# Side-chain replacements in a minibinder against a bacterial NIPSNAP protein

The starting design was a 92-residue minibinder with two helices and a connecting loop, modelled against a bacterial NIPSNAP protein.

Target sequence: MLTMRKAAVLAASICLAYSTPVLADDPWPNEEGDYVTVSMISVDDGHDLEYMTHMAGQYRKGQDYAKAQGWISSYEILVNVNKRPGEPDYYLVTRFPRFADKEEARKRDEAYFAHMQSTTAQMQAASGKRAEYRKVMGSQLLRALVWKK

Starting binder: NEEDDREFEEGVRRYFKKKFERLLVDLFHAVRKATKEAKEEPGSDEEPPKTFEQFLEQNKDAIAALRKEYEKANEEHLPQMMFYHRFQNIFA

The middle of the binder gathered around the target's N-terminal region, while helix 1 also reached target W28 and E32. The far end of helix 2 and the short tail lay against the target's strands and neighboring helices. All structures and binding effects described here were computed, and none was measured at the bench. Each variant was made from the baseline, the best design up to that point, and compared with it.

## 1. A30I+N89S

A30I+N89S left predicted binding essentially unchanged. The isoleucine reached target A24, where alanine had no steady partner, and binder position 89 made only glancing contacts with either side chain. The starting design remained the baseline.

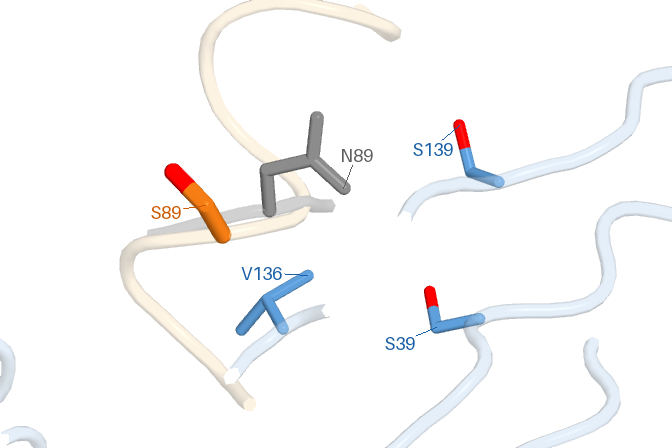
N89S is shown with the old side chain in gray, the new one in orange, and target S39, V136 and S139 in blue. In every panel, a dashed line is a polar contact in that particular model; the text goes by what most predictions agree on, which may be fewer bonds.

## 2. A62F+Y84V

A62F+Y84V came out level in the prediction and was not kept. Binder position 62 traded target I14 for L10, while the valine still met target F96 and F99. The pose shifted, and helix 1 lost contacts with target A11, Y18 and T20 at no evident net cost.

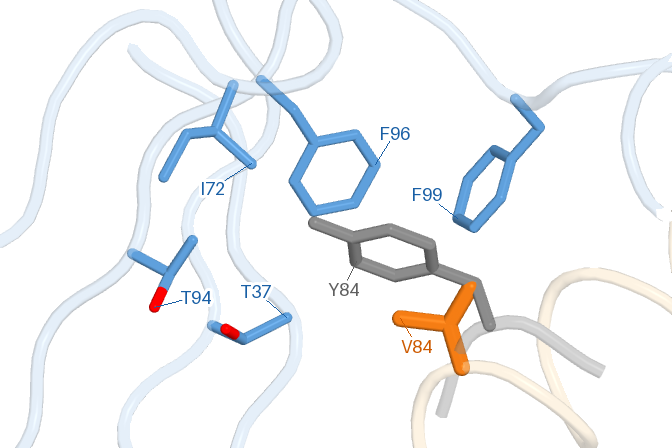
Y84V is shown among target T37, I72, T94, F96 and F99.

## 3. E41K+A73P

Computed binding held steady with E41K+A73P, so the baseline stayed. The lysine gave up a faint contact with target S19, and the proline kept target T3 but lost M4. Proline usually strains a helix, but no penalty showed for this pair.

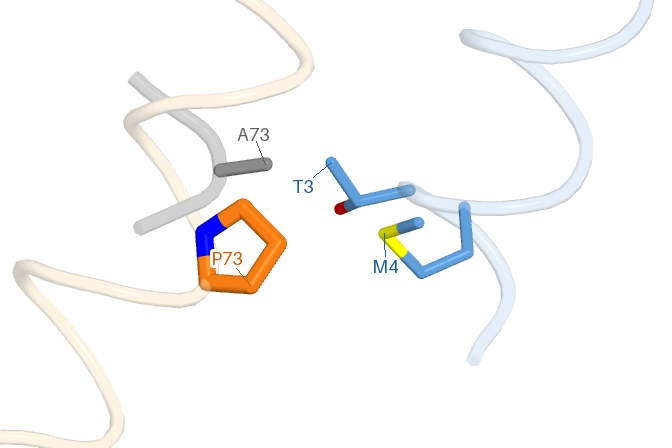
A73P appears beside target T3 and M4.

## 4. F83R

F83R was predicted to stabilize the complex by a large margin and became the baseline. The phenylalanine had rested against target D109, offering a nonpolar ring to a carboxylate. Arginine formed a salt bridge with that residue, and the matched charge probably explained the gain. Nearby, binder Q80 picked up target K102, and binder F87 lost target F113.

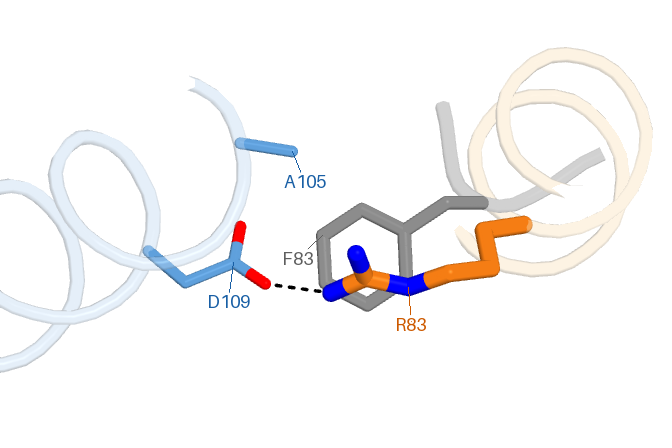
F83R is drawn with target A105 and D109.

## 5. D61E+F87M

With D61E+F87M, predicted binding barely moved, and neither replacement was retained. Binder position 61 had no lasting target contact in either form. At 87, methionine met target F113 in place of Y112 and M123, apparently an even exchange of hydrophobic partners.

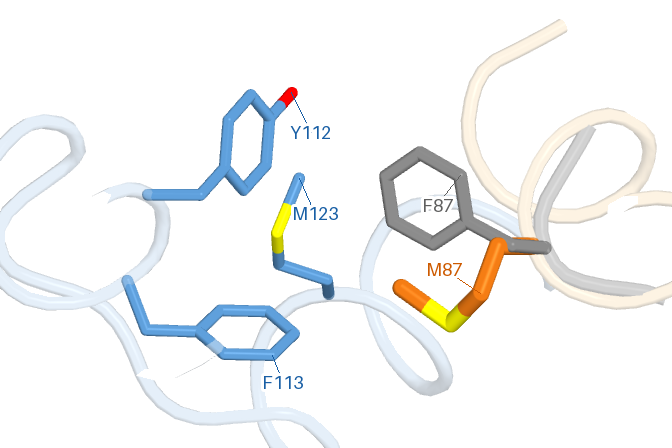
F87M is shown with target Y112, F113 and M123.

## 6. E46P+A65G

E46P+A65G tied with the baseline in the prediction and was set aside. The loop proline settled against target Y18, which glutamate had only grazed, while glycine loosened the contact with target L10. Small packing gains and losses may have cancelled.

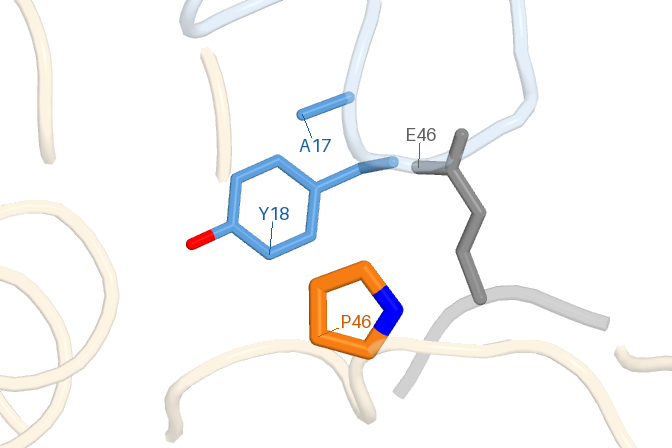
E46P is shown near target A17 and Y18, with the old binder laid onto the new pose.

## 7. E69K+Y84H

Computed binding went down with E69K+Y84H, and the pair was dropped. Binder E69 had lain against target K6, A7 and L10, whereas the lysine met target I14 in a shifted pose. The histidine kept target F96 and F99 and hydrogen-bonded to target T37. Placing a positive charge near target K6 was a plausible cause, although neither replacement was tested alone.

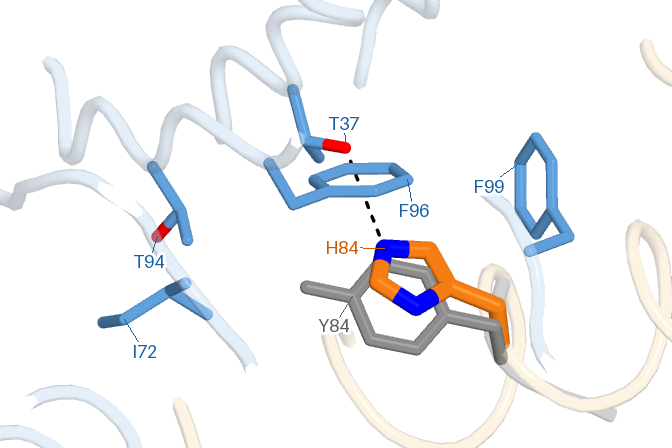
Y84H appears among target T37, I72, T94, F96 and F99.

## 8. E46S+F55S

E46S+F55S was predicted to destabilize the complex and was discarded. Binder F55 had leaned on target I14, and binder E46 had brushed target Y18, but neither serine held a contact. The pose moved, with further packing lost at target Y18 and T20. Since position 46 had tolerated proline, removal of the large hydrophobic ring seemed the likelier cause, though it was not isolated.

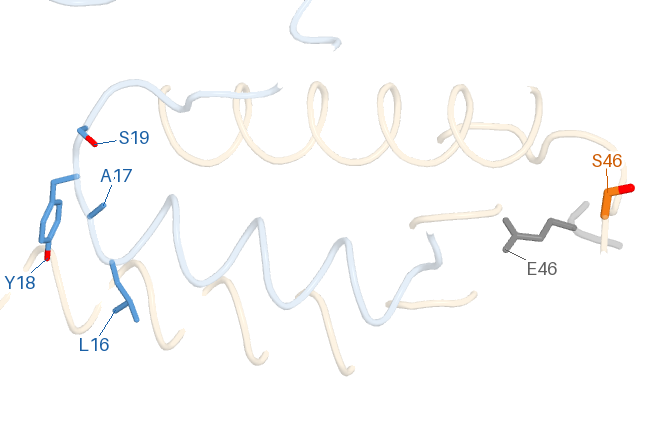
E46S is drawn alongside target L16, A17, Y18 and S19.

## 9. A30I

On its own, A30I made no appreciable difference to computed binding and was not adopted. Alanine had skimmed target T20, and isoleucine only skimmed target C15 and L23. The added bulk apparently found no snug site.

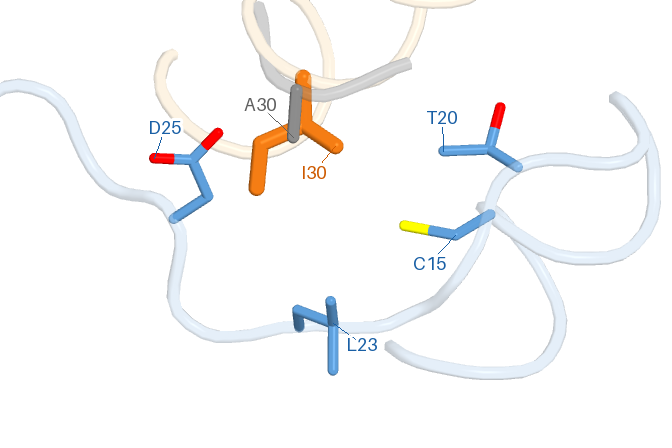
A30I is shown with target C15, T20, L23 and D25.

## 10. Y84R+F91L

Predicted binding was about the same for Y84R+F91L, which left the baseline in place. Arginine lost target T37 but stayed against F96 and F99, perhaps through its aliphatic stem. Leucine kept target Y59 and Q63 while losing Q58 and M123. The backbone hydrogen bond from binder position 91 to target H54 survived the change of side chain.

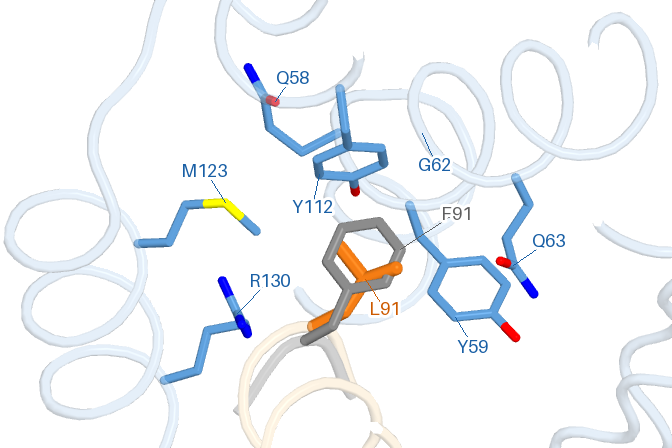
F91L appears with surrounding target residues, including Q58, Y59, Q63 and M123.

## 11. A65D

A65D came out neither ahead nor behind in the prediction and was not carried forward. Aspartate touched target L10 as alanine had, suggesting a site exposed enough to keep a charge solvated.

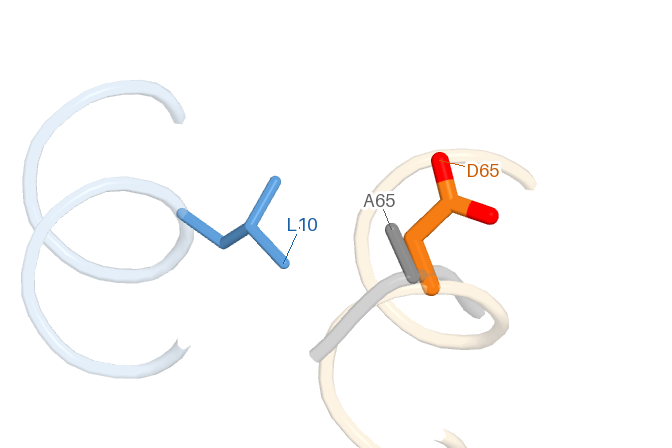
A65D is shown next to target L10.

## 12. R22K+P49M

R22K+P49M had little effect on computed binding, and the baseline stood. Lysine preserved the packing against target W28, while methionine lost the proline's contact with target Y18. Binder Q58 also lost its hydrogen bond to that tyrosine, so these particular contacts seemed dispensable.

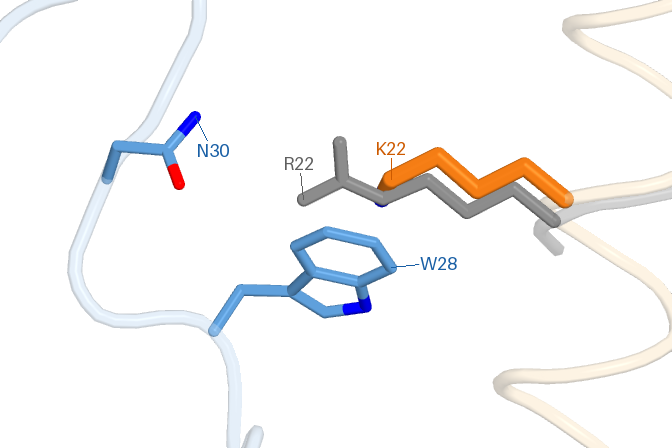
R22K is drawn with target W28 and N30.

## 13. K19R+D26S

K19R+D26S improved predicted binding and joined F83R in the baseline. Binder D26 had sat close to the target's own D26, bringing like charges together. Serine hydrogen-bonded to that aspartate and kept the bond to target W28. Arginine at 19 behaved much like lysine, forming a salt bridge with target E32 while remaining near target R143.

Relief of the acid-acid repulsion was the simplest reading, but the replacements came together and the pose shifted. Binder Y15 gained a hydrogen bond to target R143, for example, while helix 1 lost packing at target A11, Y18 and T20.

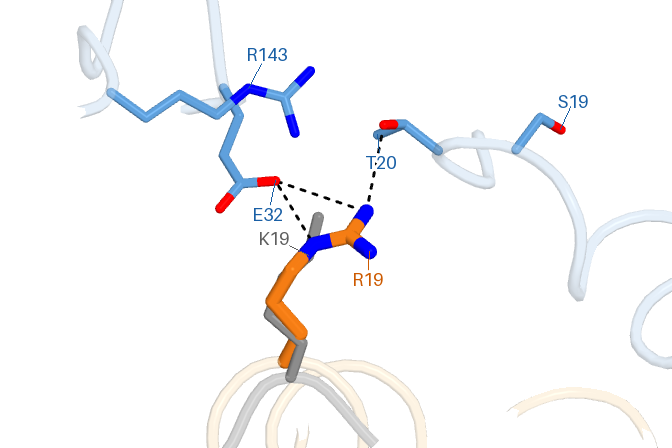
K19R is shown with target S19, T20, E32 and R143.

## 14. A92Y

Computed binding stayed about where it was with A92Y, which was not kept. The terminal alanine had made backbone hydrogen bonds to target R130 and R134. Tyrosine retained them, hydrogen-bonded to target S39 and nestled against target I41, Y59, L92 and V136. Binder Y84 lost target F96, and binder F91 lost its bond to target H54, but the contacts did not clearly explain why so much new packing brought no gain.

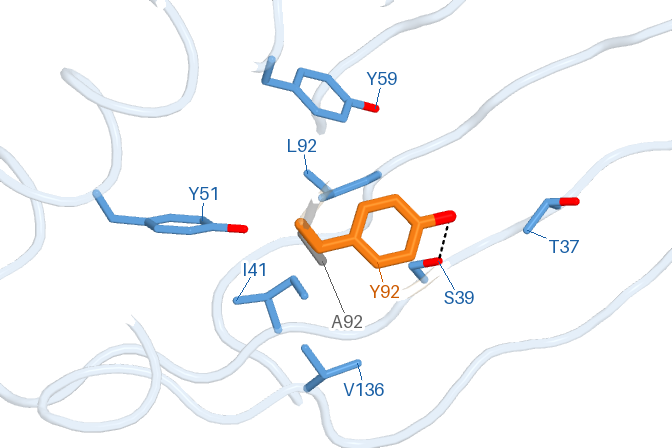
A92Y appears among target T37, S39, I41, Y51, Y59, L92 and V136.

## 15. P42L+H77L

P42L+H77L came out ahead in the prediction, and both replacements entered the baseline. Binder P42 had lacked a steady partner, whereas leucine reached target M1. At 77, a histidine that barely reached target Y18 gave way to a leucine against target F99.

Elsewhere, binder N59 gained a hydrogen bond to target K6 and binder M81 met target Y35, while binder K33 lost a salt bridge with target D25. Added hydrophobic packing probably helped, as might removing a helical proline, but neither leucine could be credited separately.

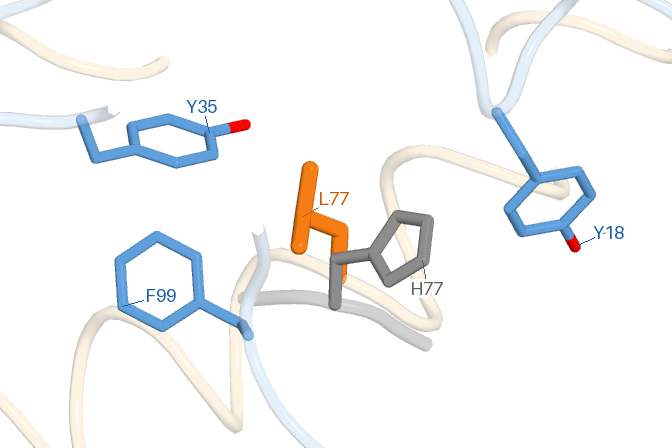
H77L is drawn with target Y18, Y35 and F99.

## 16. A73K+H85R

A73K+H85R was predicted to leave the complex about as stable as before and was not adopted. Lysine added a backbone hydrogen bond to the existing contact with target Y18, and arginine turned a faint contact with target S139 into a hydrogen bond. Binder Q88 and N89 lost their bonds to target S139 and S39, respectively, so the polar network seemed mostly to have rearranged.

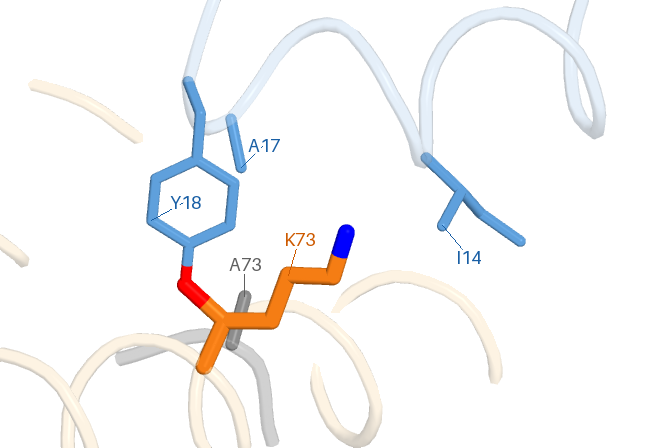
A73K is shown beside target I14, A17 and Y18.

## The best design and what the predictions favored

The best design came from variant 15 and carried K19R+D26S+P42L+H77L+F83R. Its predicted binding was far better than that of the start, and its interface was modelled with confidence.

Final binder: NEEDDREFEEGVRRYFKKRFERLLVSLFHAVRKATKEAKEELGSDEEPPKTFEQFLEQNKDAIAALRKEYEKANEELLPQMMRYHRFQNIFA

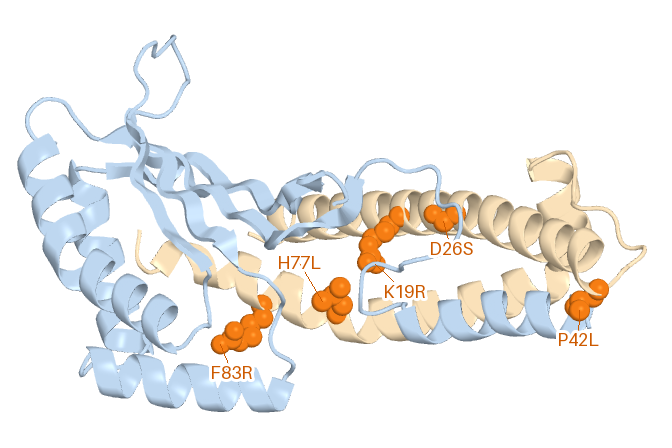
The final complex is shown with the target in pale blue, the binder in pale orange, and side chains that differ from the start as orange spheres.

Above all, the predictions favored arginine at binder position 83, opposite target D109. With less certainty about individual contributions, they favored a small, neutral hydrogen-bonding residue at 26, facing target D26 and W28, and a basic residue at 19, facing target E32. They also favored the leucine pair at 42 and 77, against target M1 and F99.

Binder M81, Y84, I90 and F91 supplied much of the remaining modelled packing, supported by backbone hydrogen bonds from the tail. Position 84 stayed against target F96 and F99 with every side chain tried, and 91 accepted leucine in a paired variant. Extra bulk at 30 or 92 brought no predicted benefit.

The results argued against an aromatic ring facing target D109 and, more tentatively, against an acid beside target D26, a lysine at binder position 69, or a small polar residue in place of binder F55.